# Editing a nanobody against a ParD family antitoxin

The target is a type II toxin-antitoxin system ParD family antitoxin from a Chloroflexota bacterium.

Target sequence: MLEQPAIKALEVIANTLVGTGRYQTQTEAIRGIAIEQVNRKISLYESRVKRFEKKHRANFEIFGKRLRGRATIRQEDEWMEWEAALAMLAAWRNAKKAIEN

Starting nanobody, numbered sequentially along the chain: QVQLQESGGGLVQAGDSLRLSCAASGRTSSTDTMGWFRQAPGKEREFVAGIRLSSGRTHYADFVKGRFTISRDNVKNTVYLQMNSLKPEDTAVYYCAAYNRKRGGGTLTVKVYWGQGTQVTVSS

Predicted structure:
Amino acid sequence: MLEQPAIKALEVIANTLVGTGRYQTQTEAIRGIAIEQVNRKISLYESRVKRFEKKHRANFEIFGKRLRGRATIRQEDEWMEWEAALAMLAAWRNAKKAIEN
Amino acid sequence: QVQLQESGGGLVQAGDSLRLSCAASGRTSSTDTMGWFRQAPGKEREFVAGIRLSSGRTHYADFVKGRFTISRDNVKNTVYLQMNSLKPEDTAVYYCAAYNRKRGGGTLTVKVYWGQGTQVTVSS
């Protein structure tokens, strides 16, 4: 549950964005701030996933199949780092869906 | 679907230890990896530790190496996070994650299930 001072701060920012013409309504401004942050996070984790794909010349499914039962310690570290990036990407994509509904 | 239930959180003092548990149930046969993430107030959820269920191989974030240990009990479908030498900066909600294989092509081939989280608070 949000505290009253935090709500006031968000309202001030949203009203300023409306008053300067960035958005037409307070609701649109608040939603726009949330979407902007979510998109930045999605881009961050998409970039991490793409770096793994380029490094290993594979998507995650193919990479995992290559390593199953035979991964070195270093390969397992890479595999789990890639999994963690995918988990974070999925979480932010779900957050985006929730905001856009 | 996989359901995850975390337990073991609480309020402790700096230097104390805690042991977190995460029990998995449901369709766990496709779960390749389980792990822990944490989310401190005002910060993004971050990876803490993971374990490959088939091999028992582990991976840790740099900030917790040497203090935390992830382990598993495949009979109970449970993973544990032993947290030693706790610091106030370890204060966070700790989330269990299970990574299931996802059939199909593309760059996203993992379905991730999250638990509801367990609060760990470390006072100075």

All structures and binding outcomes here are computed predictions, not assay results.

## The CDR loops against the target's helices

The first mutant, Thr107Ile in CDR3, scores about level with the starting design, which remains the template. Thr107 has no stable target contact, and the mutant's pose is too uncertain to show what isoleucine does.

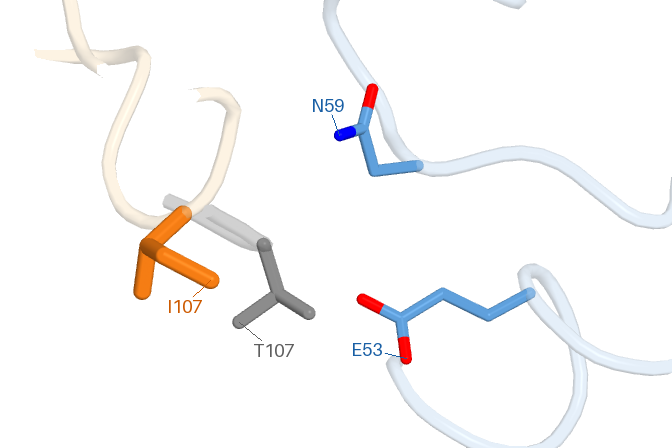
Thr107Ile near target Glu53 and Asn59, with the old side chain gray, the new one orange and target residues blue. Each close-up shows one of several predicted models, with close polar atoms joined by dashes; some don't hold up in repeat predictions, and the text doesn't count them.

Arg57Trp in CDR2 leaves predicted affinity about unchanged and is not kept. Tryptophan lies against target Ile73 and Glu76 just as arginine does, so the larger ring appears to add little.

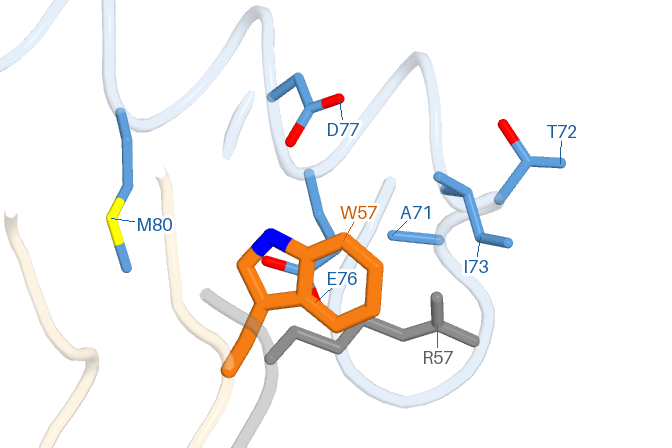
Arg57Trp beside target Ile73, Glu76 and Asp77.

Val110Ile in CDR3 gives a far better predicted binder and becomes the template. Both side chains rest against target Phe60 and Leu86, and isoleucine's extra carbon probably fills this hydrophobic patch more snugly. Elsewhere, binder Arg57 trades packing against target Ile73 for a hydrogen bond to the Ala71 backbone.

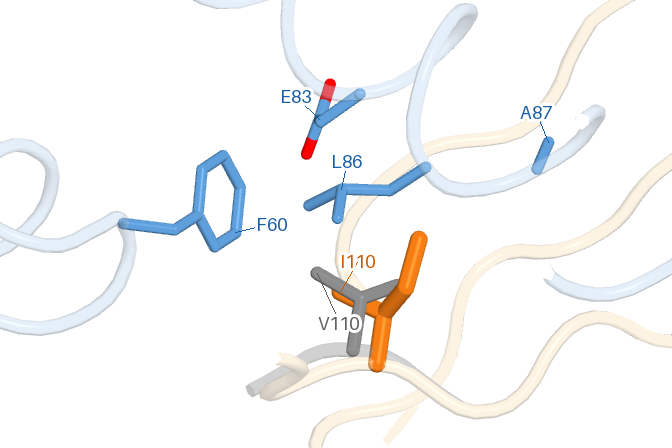
Val110Ile among target Phe60, Glu83, Leu86 and Ala87.

Thr33His in CDR1 scores far below the template. Threonine sits against target Glu83 and hydrogen-bonds to it. The bulkier histidine may not fit there, though the mutant cannot be placed reliably enough to tell.

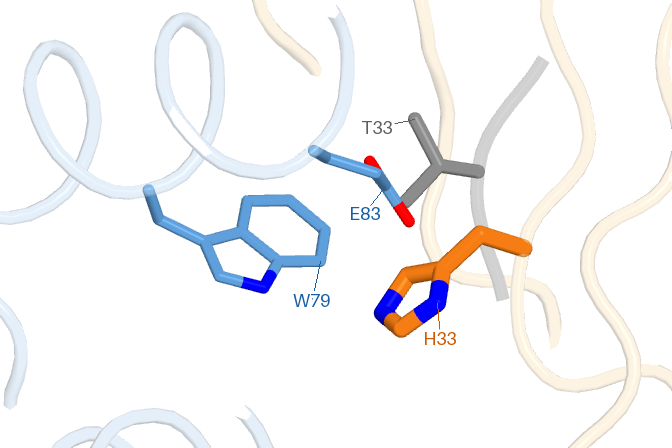
Thr33His near target Trp79 and Glu83.

Combining Ile51Met in CDR2 with Leu108Met and Thr109Leu in CDR3 makes little difference to predicted affinity, so the template stays. Residue 51 still grazes target Met80, 109 still meets target Glu61, and 108 adds target Ala90 to its Leu86 contact. Touching more of the target does not necessarily improve a design.

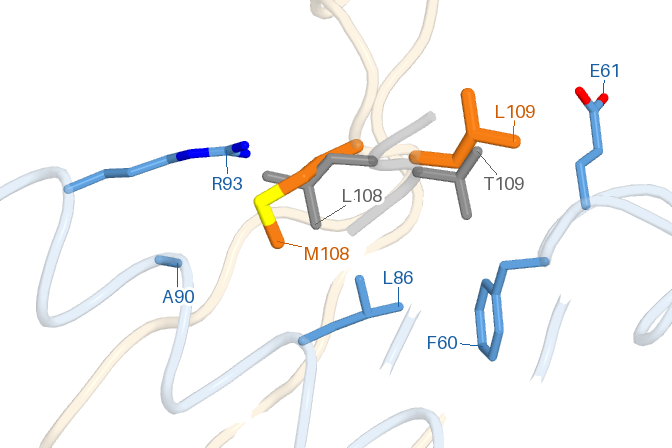
Leu108Met and Thr109Leu near target Glu61, Leu86 and Ala90.

Thr58His in CDR2 is predicted to bind about as well as the template and is set aside. Either side chain only brushes target Asp77 and Met80, which may explain the tolerance.

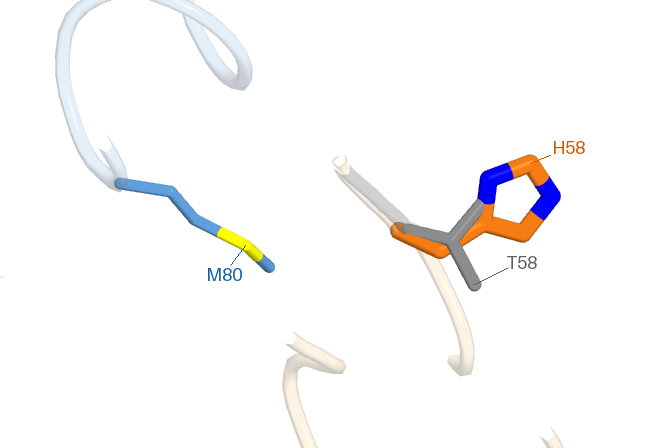
Thr58His beside target Met80.

## Around target Phe60, Trp79 and Glu83

Asp32Asn in CDR1, paired with the reversion Ile110Val, is predicted to bind far worse. The mutant has no dependable pose. In the template, Asp32 makes no lasting contact while Ile110 covers target Phe60 and Leu86, so shortening residue 110 is the likelier cause, in line with the earlier single edit.

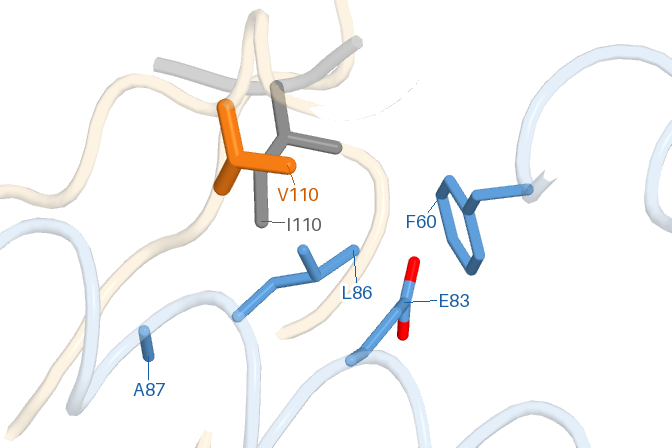
Ile110Val among target Phe60, Glu83, Leu86 and Ala87.

With Arg52His in CDR2 and Thr107Trp in CDR3, predicted affinity is far lower. Arg52 forms salt bridges with target Glu76 and Glu83 and lies against Trp79, whereas Thr107 only skims target Glu53 and Leu86. Histidine, shorter and mostly neutral, is unlikely to bridge both acids. However, the new pose is uncertain, and the bulky tryptophan could contribute too.

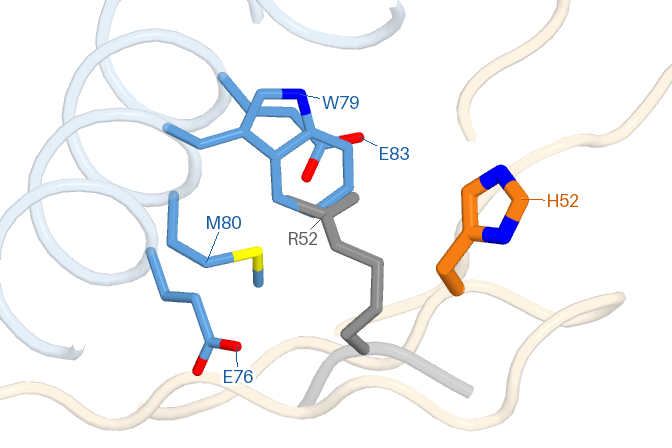
Arg52His facing target Glu76, Trp79 and Glu83.

The CDR3 pair Arg101Tyr and Gly105Arg scores above the template and replaces it. Arg101 has no persistent partner, but tyrosine packs against target Phe60 and hydrogen-bonds to Glu83, its ring and hydroxyl suiting this mixed surface. Gly105 grazes target Glu61, while Arg105 finds no stable contact.

Tyrosine looks the likelier contributor, but the edits are not separated and other contacts shift. For example, binder Arg103 gains a salt bridge to target Glu61, and binder Leu108 moves from target Leu86 to Phe60 and Glu61.

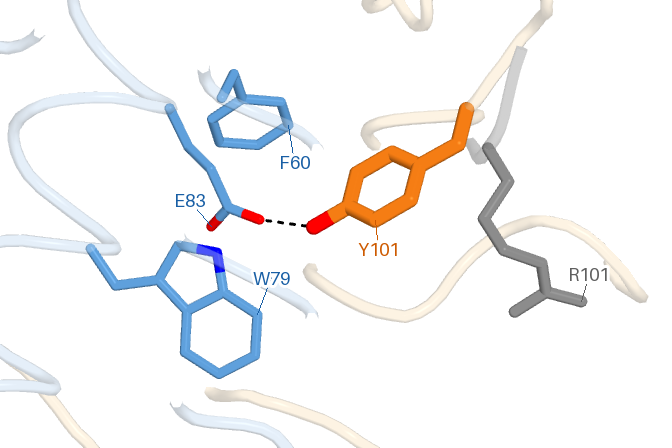
Arg101Tyr beside target Phe60, Trp79 and Glu83.

Gly50Ser in CDR2 with Tyr99Ser and Leu108Phe in CDR3 makes a far poorer predicted binder. In the template, Gly50 lightly touches target Met80, Tyr99 covers target Glu83 and Ala87, and Leu108 meets target Phe60 and Glu61. Losing the ring at 99 could leave a gap, and the other edits could crowd their neighbours, but there is no trustworthy pose to check.

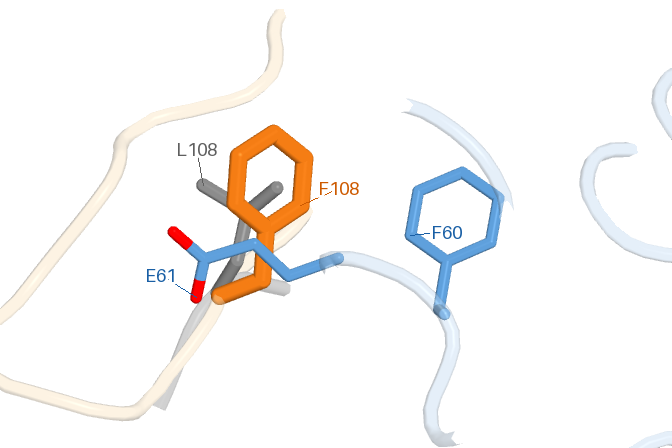
Leu108Phe near target Phe60 and Glu61, with the mutant laid onto the template's pose.

The mutant carrying Arg52Lys, Arg57Tyr and Tyr101Glu scores far below the template. Lys52 packs against target Trp79 and Met80 and keeps the Glu83 salt bridge, but loses the one to Glu76. Tyr57 swaps the hydrogen bond to the target's Ala71 backbone for bonds to the Ile73 backbone and Asp77. Glu101 gives up target Phe60 and Glu83 for a salt bridge with Arg68. The new contacts apparently cannot make up for the lost ones, though no single edit can be blamed.

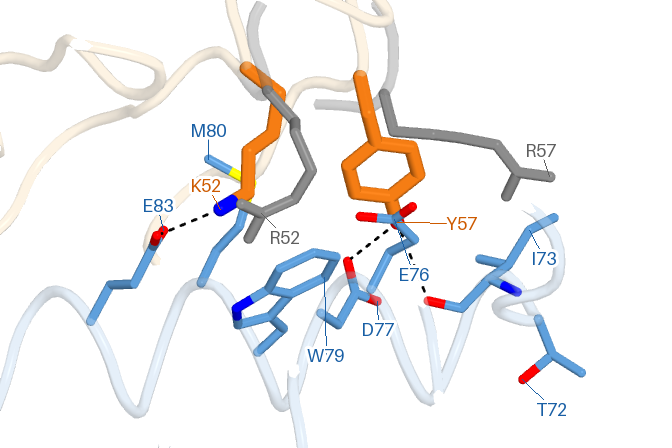
Arg57Tyr and Arg52Lys near target Ile73, Glu76, Asp77, Trp79 and Glu83.

## Along the target helix from Asp77 to Lys97

Together, Thr33Val in CDR1 and Asn100Ser and Lys111Glu in CDR3 give higher predicted affinity, and all three enter the template. Val33 loses threonine's hydrogen bond and only brushes target Met80 and Glu83, while residue 100 has no steady contact before or after. Glu111 hydrogen-bonds to target Asn94, where lysine has no partner. That bond is a plausible source of the gain, but it is not tested alone.

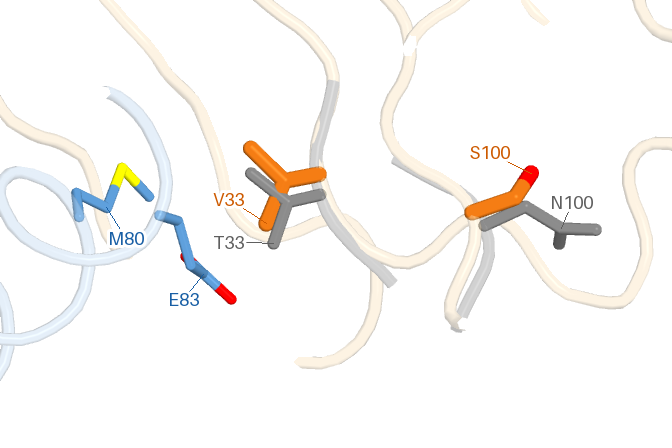
Thr33Val and Asn100Ser with target Met80 and Glu83.

A mutant with Val33Thr, Ile110Val and Glu111Ile is predicted to bind far worse. Thr33 recovers its hydrogen bond to target Glu83, but Ile111 cannot keep the one to target Asn94. Val110 retains target Leu86 while losing Phe60 and Glu83, again suggesting that valine is too small for this patch.

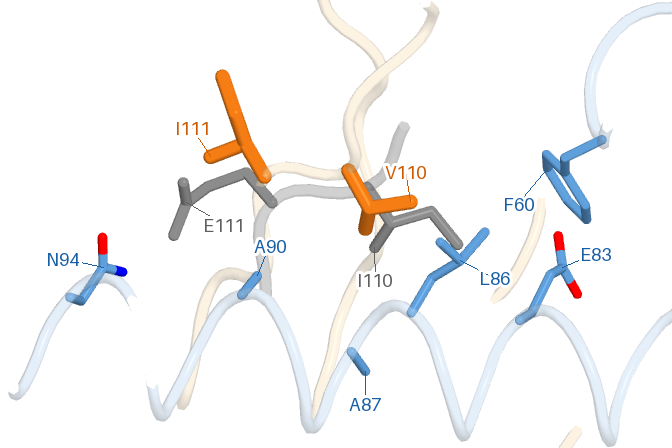
Ile110Val and Glu111Ile near target Phe60, Glu83, Leu86 and Asn94.

Tyr99Phe with Thr109Met scores on a par with the template and is not adopted. Phenylalanine keeps the packing against target Glu83 and Ala87 and adds Ala84, suggesting that the ring matters more than the hydroxyl. Residue 109 stays peripheral, near target Leu86. Binder Tyr101 loses its hydrogen bond to target Glu83, and binder Ile110 its packing there, without evident net cost.

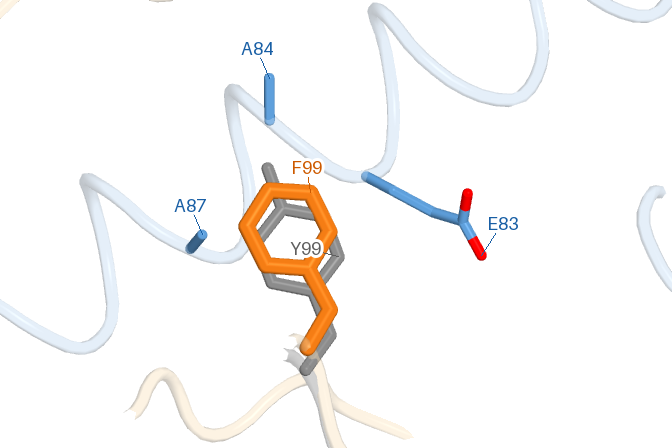
Tyr99Phe beside target Glu83, Ala84 and Ala87.

Lys102Asp in CDR3 is a comparable predicted binder, so the template is unchanged. The edit removes a positive charge near target Lys97. However, binder Arg105 now approaches the like-charged target Arg93, and binder Tyr101 loses its hydrogen bond, so the effects may cancel.

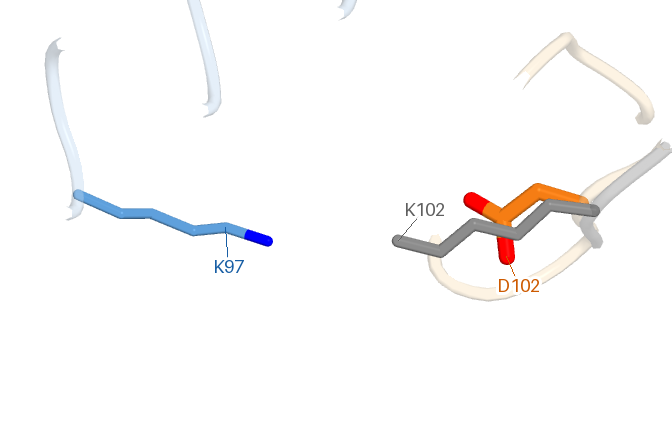
Lys102Asp near target Lys97.

For His59Arg in CDR2 combined with Tyr99Asn and Glu111Tyr, predicted affinity is far lower. His59 hydrogen-bonds to target Asp77 and Glu81 and rests against Met80. The other edits remove the ring over target Ala87 and the carboxylate that bonds to target Asn94. With no reliable pose for the mutant, the loss cannot be apportioned.

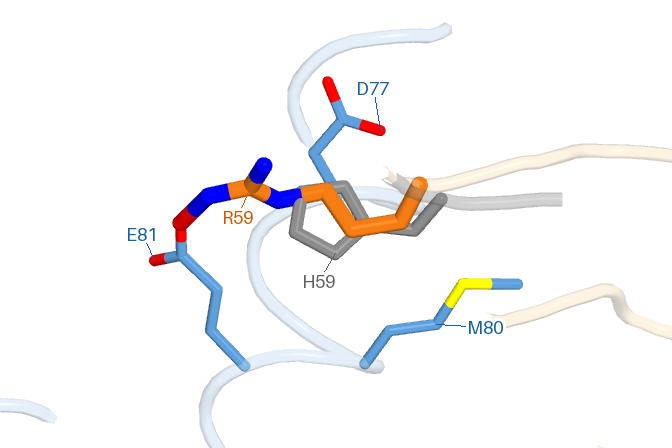
His59Arg among target Asp77, Met80 and Glu81.

## The interface as a whole

The best design carries Thr33Val, Asn100Ser, Arg101Tyr, Gly105Arg, Val110Ile and Lys111Glu. It is a far better predicted binder than the start, with a confidently modelled interface.

Final sequence: QVQLQESGGGLVQAGDSLRLSCAASGRTSSTDVMGWFRQAPGKEREFVAGIRLSSGRTHYADFVKGRFTISRDNVKNTVYLQMNSLKPEDTAVYYCAAYSYKRGRGTLTIEVYWGQGTQVTVSS

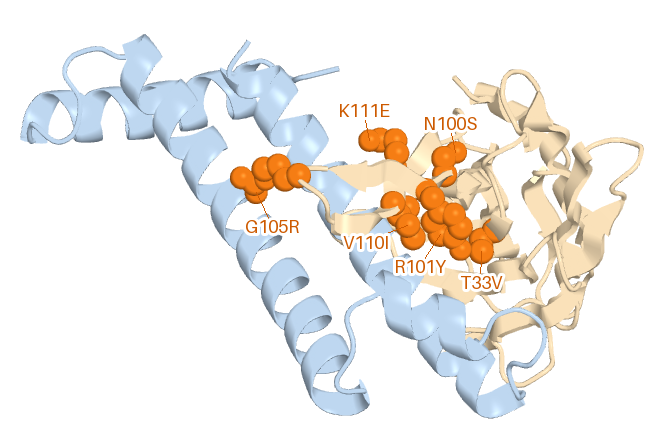
The final complex, with the target pale blue, the binder pale orange and side chains that differ from the start as orange spheres.

The predictions favor hydrophobic coverage of target Phe60 and Leu86. The clearest evidence is for isoleucine over valine at binder position 110, with Tyr101 and Leu108 also meeting target Phe60. They appear to favor an aromatic ring at 99 and a hydrogen-bonding partner, such as glutamate, at 111.

Along the target's acidic helix, the favored designs keep binder Arg52, which bridges target Glu76 and Glu83, and binder His59, which bonds to target Asp77 and Glu81. The framework, never edited, also takes part: Phe37 and Phe47 cover target Ala84, while binder Glu44 engages target Lys41, Tyr45 and Trp92.

In the binder, the predictions argue against histidine at 33 and valine at 110. They also caution against replacing Arg52 or His59, or removing the rings at 99 and 101, although that evidence comes only from combined edits.